Antibody Fv variants against a Methylopumilus helix-turn-helix transcriptional regulator

The starting design was an antibody Fv: VH: EVQLVQSGAEVKKPGSSVKVSCKASGYSFSRHVISWVRQAPGQGLEWMGEINLIKGTTYYAQKFQGRVTITADESTSTAYMELSSLRSEDTAVYYCARGLVLNPGILLYWGQGTLVTVSS VL: NFMLTQPHSVSESPGKTVTISCTRSSGSIDSPNVQWYQQRPGSAPTTVIFRGNFRLSGVPDRFSGSIDSSSNSASLTISGLKTEDEADYYCQSGESSSRVLVFGGGTKLTVL

Its target was a helix-turn-helix transcriptional regulator from Methylopumilus, possibly a single domain of it: MLTKTKAFGRALKKIRLKKKLTQEDLSLEAQLARVYISELEYGKKTPSIETVFKLSRALNVRCSKLMDLTEEEFIK

In silico complex, binder last:
Amino acid sequence: MLTKTKAFGRALKKIRLKKKLTQEDLSLEAQLARVYISELEYGKKTPSIETVFKLSRALNVRCSKLMDLTEEEFIK
Amino acid sequence: EVQLVQSGAEVKKPGSSVKVSCKASGYSFSRHVISWVRQAPGQGLEWMGEINLIKGTTYYAQKFQGRVTITADESTSTAYMELSSLRSEDTAVYYCARGLVLNPGILLYWGQGTLVTVSS
Amino acid sequence: NFMLTQPHSVSESPGKTVTISCTRSSGSIDSPNVQWYQQRPGSAPTTVIFRGNFRLSGVPDRFSGSIDSSSNSASLTISGLKTEDEADYYCQSGESSSRVLVFGGGTKLTVL
Repeated sequence: MLTKTKAFGRALKKIRLKKKLTQEDLSLEAQLARVYISELEYGKKTPSIETVFKLSRALNVRCSKLMDLTEEEFIK
Repeated sequence: EVQLVQSGAEVKKPGSSVKVSCKASGYSFSRHVISWVRQAPGQGLEWMGEINLIKGTTYYAQKFQGRVTITADESTSTAYMELSSLRSEDTAVYYCARGLVLNPGILLYWGQGTLVTVSS
Repeated sequence: NFMLTQPHSVSESPGKTVTISCTRSSGSIDSPNVQWYQQRPGSAPTTVIFRGNFRLSGVPDRFSGSIDSSSNSASLTISGLKTEDEADYYCQSGESSSRVLVFGGGTKLTVL
């Protein structure tokens, strides 16, 4: 059973890997620290709305897609 | 920190070739998209082409097709741009720039530039 | 195949606000692919804005970008102008399908 923050982290990791990006690649694409991306993926940090927009734009997906995947991870 | 360091200025005769290097640091070189952009004295920026090391592909602007060759050496983390059949109008500063992986047309970091002067 | 048109020059006083336009001749400006570069005299270009309105890390927040779909244009806005903002500014766009990068002609910003 996942928390919402861990569900987001799993969704983020899935999209990143599907796009064949390393955490360092995504760090550059999103202009976020690599450590912060790692913390997001492991559910250590809760992203702000601004961070969600940065990540979705860097990954070339809509925010809604990222949130849909987050719900999928949360619901099982 | 991402850094792109280019080779030094060169003076060339018309009809010869020049090969400018661009050494990258700060990220894995195999994850690079490197664009080459030139600027003639007093002029604007002009895109020449790119090498995408992730896909193993190159693209050249039509103006330079046939005269430009962009290559890379992963063992030294260095990209190269070679321009042949040089003319006086090829006198310019040549820049390399790092493109994003998914959005290679977004150039985030630039080399310091290499002045190439073509004179008889 | 498209062009990006910028004003040749703009000027404004320190502390004021300036806007530099970039109009796309064909195709949509709404693509998230408009970048802005600053080039100070004698220096390499540096990236200030990408994807229309994202600032590169370390760029002051007085630099902002925007898109206007109705005029098919992008804008770079610099508020609180400083003398060190005097530079050439280039917009740039491309198309993912064609892999062609197009620069605007550049705009010389004079601060005085």

All structures and binding outcomes here were computed, not measured. Numbering is sequential along each chain, and binder residues are marked VH or VL.

In the starting model, CDR-H3 lay against target Leu21, Asp25, Leu28, Glu29 and Leu59, hydrogen bonding to Glu29 through its backbone. VH Arg31 formed a salt bridge with target Asp25, while CDR-L2 met target Gln31, Lys54 and Arg57. This design was the first reference, meaning the best so far, on which each variant was built.

1. The first design had phenylalanine in place of VH Leu100, alanine in place of VH Leu102 and serine in place of VH Asn103. The leucines had covered target Leu21, Leu28, Glu29 and Leu59, while the asparagine had grazed Glu29 and Asn60. It scored far below the reference. No reliable pose emerged, so disrupted hydrophobic packing was only a plausible explanation.

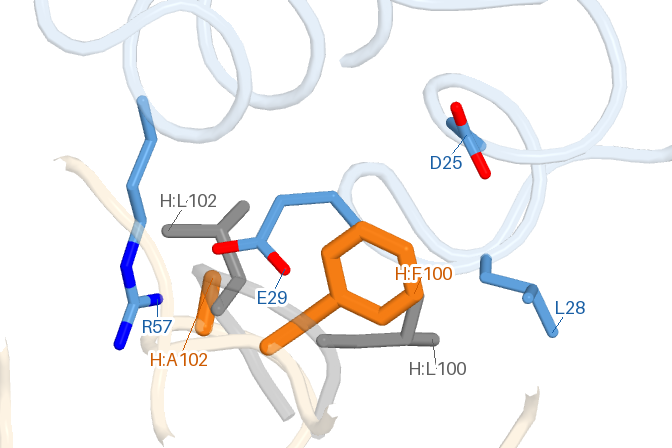
VH Ala102 and Phe100 near target Leu28 and Glu29, with the old binder overlaid on the new pose, old side chains gray, new ones orange and target residues blue. Here and below, any dashes link polar atoms that lie close in one sampled model; some don't hold up in repeat predictions, and the text doesn't count them.

2. Arginine went in place of VH Leu102, which had rested against target Leu21, Glu29 and Leu59. By the score, the result was far inferior. The binder could not be placed with confidence, but a long, charged side chain probably suited this leucine-lined patch poorly.

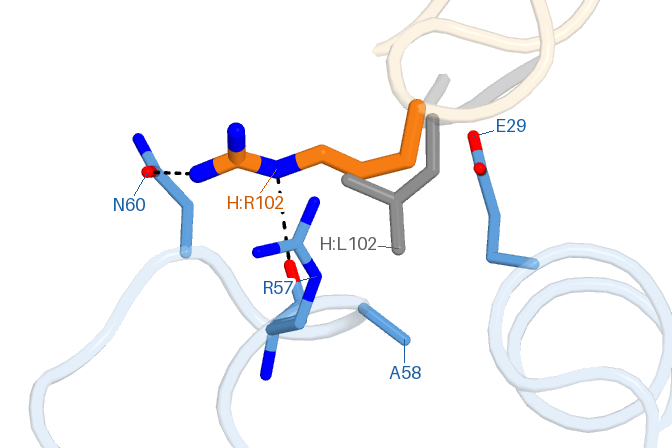
Arginine in place of VH Leu102 near target Glu29, Arg57 and Asn60, with the old binder overlaid on the new pose.

3. This design carried glutamine in place of VL Phe54, whose ring had lain against target Lys54 and Arg57. It scored far above the reference and took over that role. The glutamine only brushed those residues, while VL Asn53 gained a hydrogen bond to target Arg57. A flexible polar group may have suited this charged surface better than a ring.

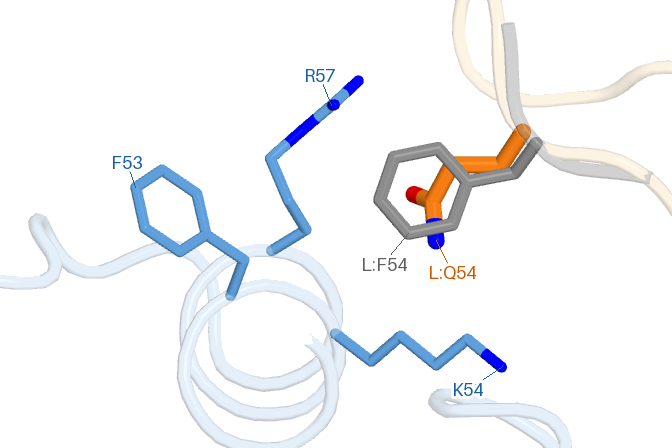
Glutamine in place of VL Phe54, beside target Phe53, Lys54 and Arg57.

4. Lysine went in place of VH Tyr27, isoleucine in place of VH Val101 and threonine in place of VL Ser57. On the target, the tyrosine had touched Glu24, the valine Leu21, Asp25 and Glu29, and the serine Gln31. Superior by the score, this became the reference. The lysine made no lasting contact, while the isoleucine and threonine kept their predecessors' partners. VH Arg31 gained packing against target Thr22 and Asp25, and VH Leu102 reached target Lys19, although the VL Asn53 bond disappeared. Closer packing may have helped, but no replacement could be credited alone.

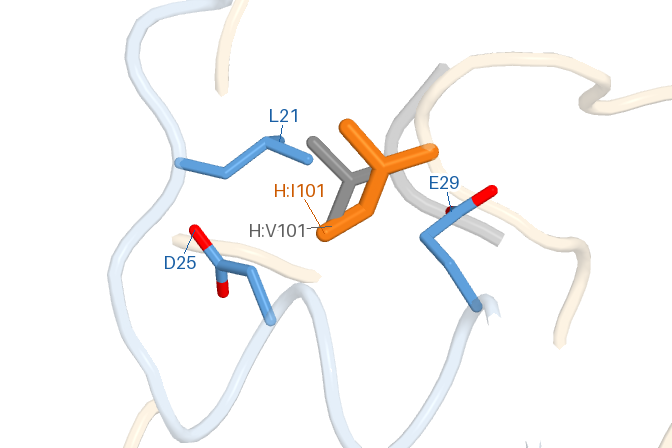
Isoleucine in place of VH Val101, with target Leu21, Asp25 and Glu29.

5. Next came lysine in place of VH Leu100, which had packed against target Leu28 and Glu29. The design scored far below the reference. The lysine hydrogen bonded to the backbone of target Glu29 but left Leu28, and other contacts fell away. The new bond apparently could not make up for lost leucine-to-leucine packing.

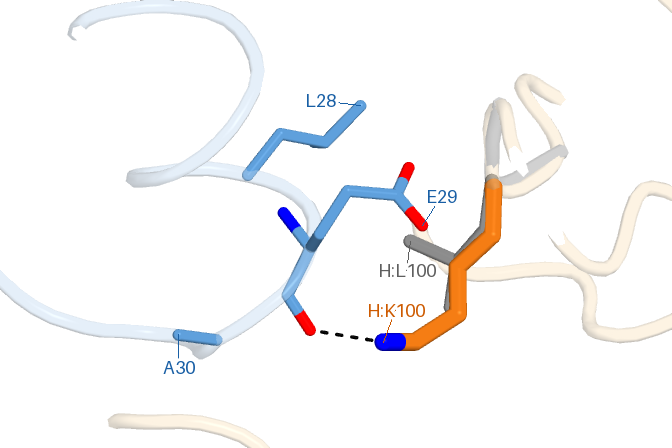
Lysine in place of VH Leu100, with target Leu28, Glu29 and Ala30.

6. Histidine was put in place of VH Leu108, a neighbor of target Leu28 and Gln31. This proved far inferior by the score. The histidine hydrogen bonded to Gln31 but no longer covered Leu28, again suggesting that this target leucine needed nonpolar partners.

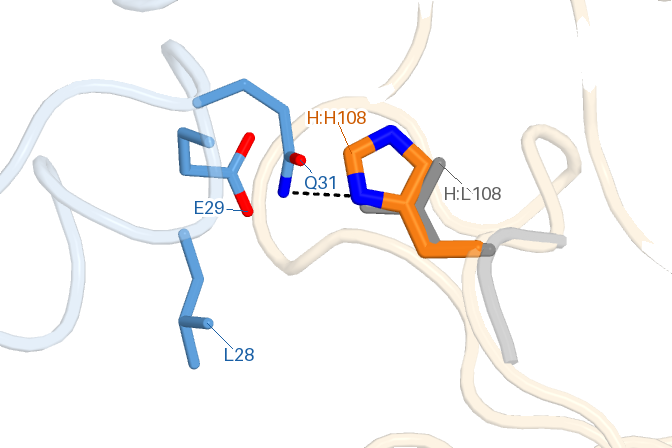
Histidine in place of VH Leu108, with target Leu28, Glu29 and Gln31.

7. This design combined asparagine in place of VH Leu100, arginine in place of VH Ile101 and tyrosine in place of VL Thr57. The VH pair had contacted target Leu21, Asp25, Leu28 and Glu29, and the threonine had bonded to Gln31. It scored far below the reference. With no trustworthy pose, contacts could not explain why, though a more polar CDR-H3 was a reasonable suspect.

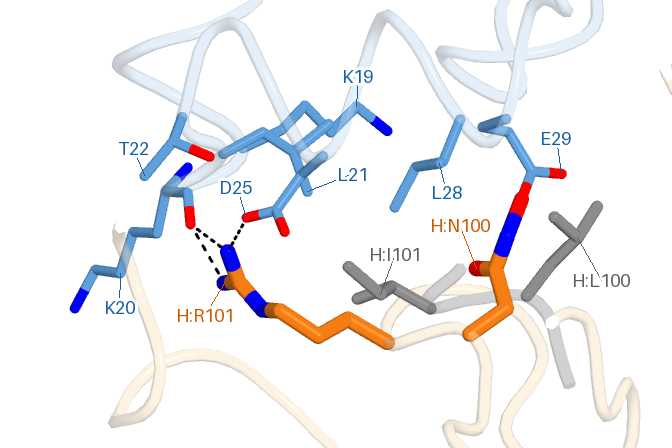
The VH Arg101 and Asn100 replacements, with target Leu21, Asp25, Leu28 and Glu29.

8. Asparagine went in place of VH Gly105, histidine in place of VL Arg51 and serine in place of VL Thr57. The glycine had lacked a stable partner, the arginine had formed a salt bridge with target Glu29 and touched Arg57 and Ala58, and the threonine had bonded to Gln31. The design scored about level with the reference, which stayed. The histidine retained target Arg57 but not the salt bridge, and the serine lost Gln31. New hydrogen bonds from VH Asn103 to target Glu29 may have compensated.

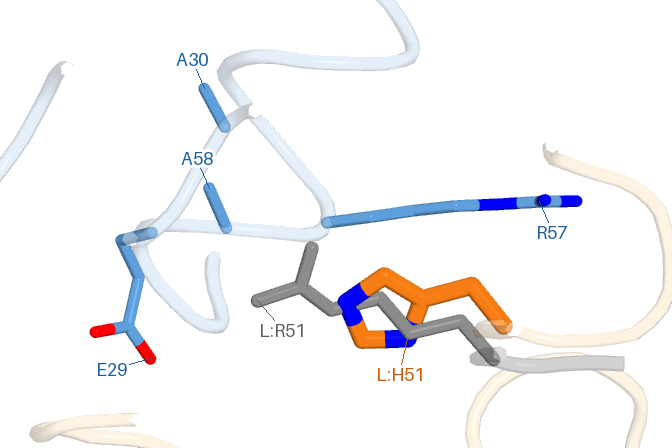
Histidine in place of VL Arg51, with target Glu29, Arg57 and Ala58.

9. Leucine was tried in place of VL Thr57, a hydrogen-bonding partner of target Gln31. The score hardly moved, and threonine was kept. The leucine preserved the backbone bond and packed against Gln31, so the hydroxyl seemed dispensable.

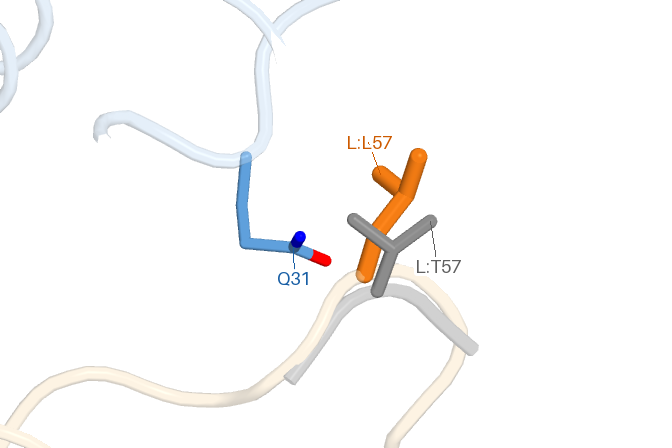
Leucine in place of VL Thr57, beside target Gln31.

10. Aspartate went in place of VL Arg51, which had engaged target Glu29, Arg57 and Ala58. The result was inferior by the score. The aspartate only grazed Arg57, and VL Gln54 lost contacts with target Ala30 and Lys54. Since histidine had been tolerated without the salt bridge, the likelier causes were negative charge near target Glu29 and the lost backbone bond to Arg57.

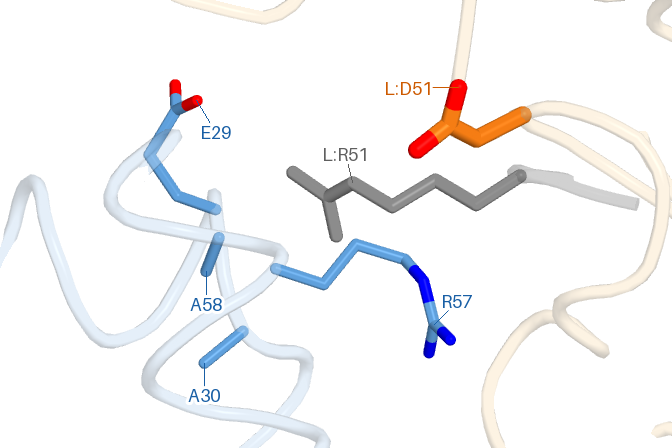
Aspartate in place of VL Arg51, with target Glu29, Ala30 and Arg57.

11. This design had glutamate in place of VL Asn53, which had only skimmed target Arg57. It roughly matched the reference and was not carried forward. A salt bridge to Arg57 formed, but perhaps did no more than repay the cost of stripping water from the charges.

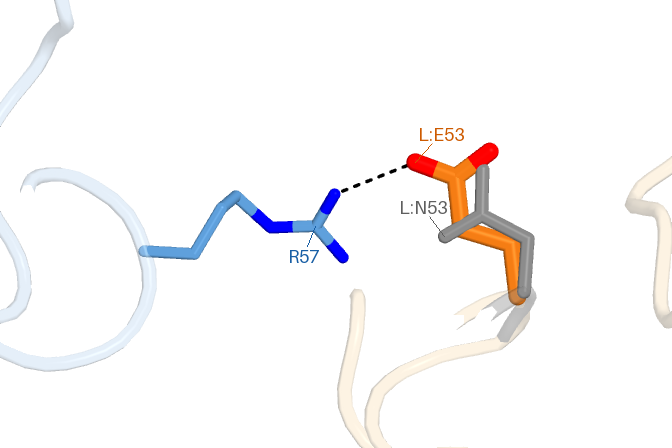
Glutamate in place of VL Asn53, beside target Arg57.

12. Threonines went in place of VH Leu100 and Leu102, with histidine in place of VL Leu56. The VH leucines had covered target Lys19, Leu21, Leu28, Glu29 and Leu59, and the VL leucine had met Gln31. The combination scored far below the reference. Both threonines contacted only target Glu29, while the histidine hydrogen bonded to Gln31. Lost hydrophobic coverage was the likely cost, though each replacement's share was unknown.

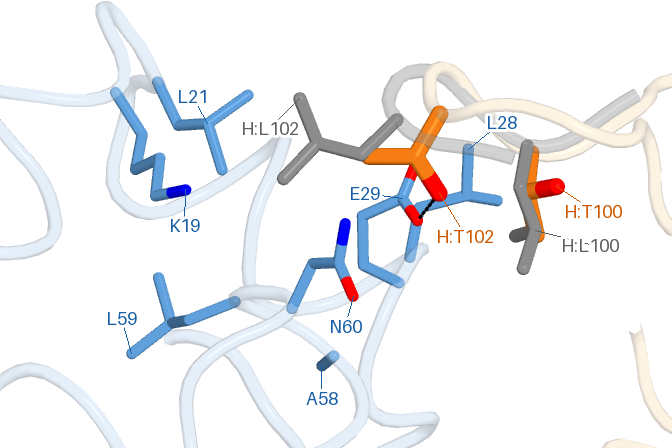
Threonines in place of VH Leu100 and Leu102, with target Leu21, Leu28, Glu29 and Leu59.

13. Alanine went in place of VH Gly99, asparagine in place of VH Gly105 and histidine in place of VL Arg51. The first glycine had grazed target Leu28, the second had lacked a partner, and the arginine had held Glu29, Arg57 and Ala58. This scored above the reference and replaced it. The alanine and asparagine added no contacts, and the histidine kept only target Arg57. Elsewhere, VH Asn103 bonded to target Glu29, and the VH Leu102 backbone to target Asn60. Design 8 had gained those bonds too, so the advantage presumably came from alanine steadying the loop, from keeping VL Thr57, or both.

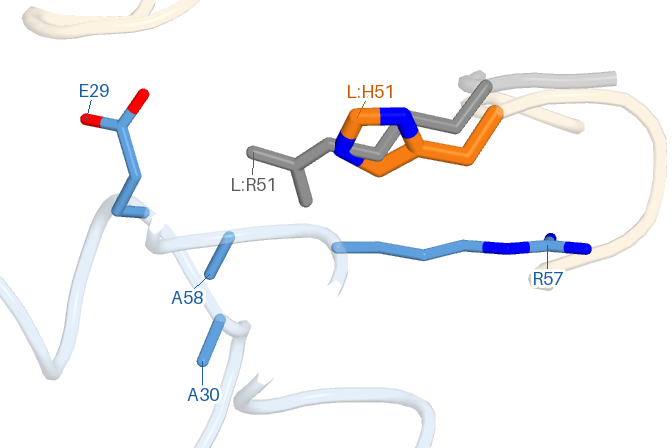
Histidine in place of VL Arg51, among target Glu29, Ala30, Arg57 and Ala58.

14. This design had threonine in place of VH Ile101, serine in place of VH Asn103 and valine in place of VL Leu56. On the target, the isoleucine had packed against Asp25, the asparagine had bonded to Glu29, Ala58 and Asn60, and the leucine had touched Gln31. It was far inferior by the score. The threonine kept just its backbone bond to target Glu29, and the others scarcely made contact, suggesting that the smaller side chains fell short.

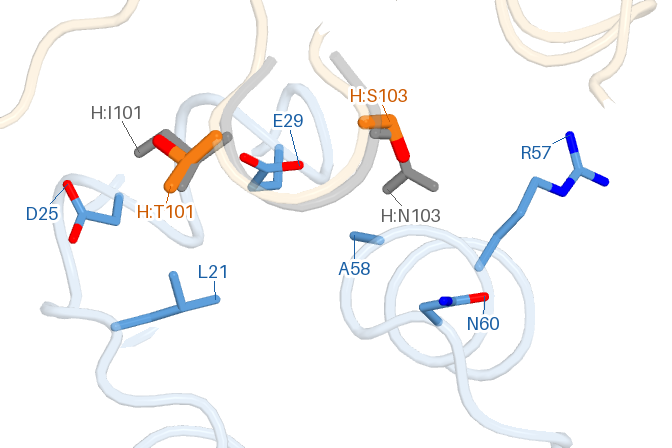
The VH Thr101 and Ser103 replacements, with target Asp25, Glu29, Ala58 and Asn60.

15. Isoleucine went in place of VH Leu102, asparagine in place of VH Tyr109 and leucine in place of VL Phe50. The original leucine had contacted target Lys19, Leu21, Glu29, Leu59 and Asn60, and both aromatics had met Gln31. The design scored below the reference. The isoleucine lost target Leu59 and Asn60, and neither of the other replacements held Gln31. Any of these losses could have contributed.

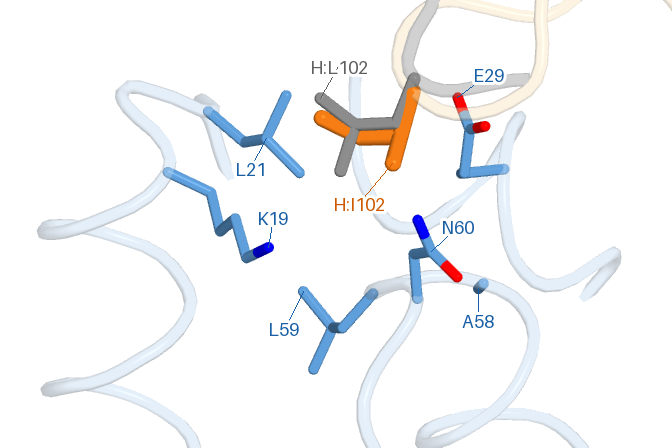
Isoleucine in place of VH Leu102, with target Lys19, Leu21, Glu29 and Leu59.

The best overall was design 13, which scored far above the start: VH: EVQLVQSGAEVKKPGSSVKVSCKASGKSFSRHVISWVRQAPGQGLEWMGEINLIKGTTYYAQKFQGRVTITADESTSTAYMELSSLRSEDTAVYYCARALILNPNILLYWGQGTLVTVSS VL: NFMLTQPHSVSESPGKTVTISCTRSSGSIDSPNVQWYQQRPGSAPTTVIFHGNQRLTGVPDRFSGSIDSSSNSASLTISGLKTEDEADYYCQSGESSSRVLVFGGGTKLTVL

It carried VH Lys27, Ala99, Ile101 and Asn105, with VL His51, Gln54 and Thr57, and its interface was predicted with confidence.

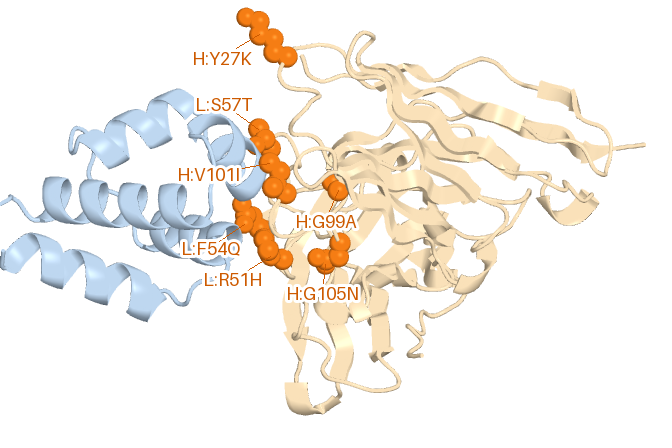
The whole final complex, with the target pale blue, the binder pale orange and side chains that differ from the start as orange spheres.

The predictions favored a nonpolar CDR-H3 core, with leucines at VH 100 and 108 over target Leu28, isoleucine at VH 101, and leucine at VH 102 against target Leu21 and Leu59. Around it, the loop's backbone and VH Asn103 bonded to target Glu29 and Asn60, VH Arg31 paired with target Asp25, and VH Tyr109, VL Phe50 and VL Leu56 surrounded target Gln31. Beside target Lys54 and Arg57, glutamine was preferred to phenylalanine at VL 54, while VL 53 and 57 tolerated change. The predictions disfavored aspartate at VL 51 and, above all, polar or charged replacements for the CDR-H3 leucines, even those that added a hydrogen bond.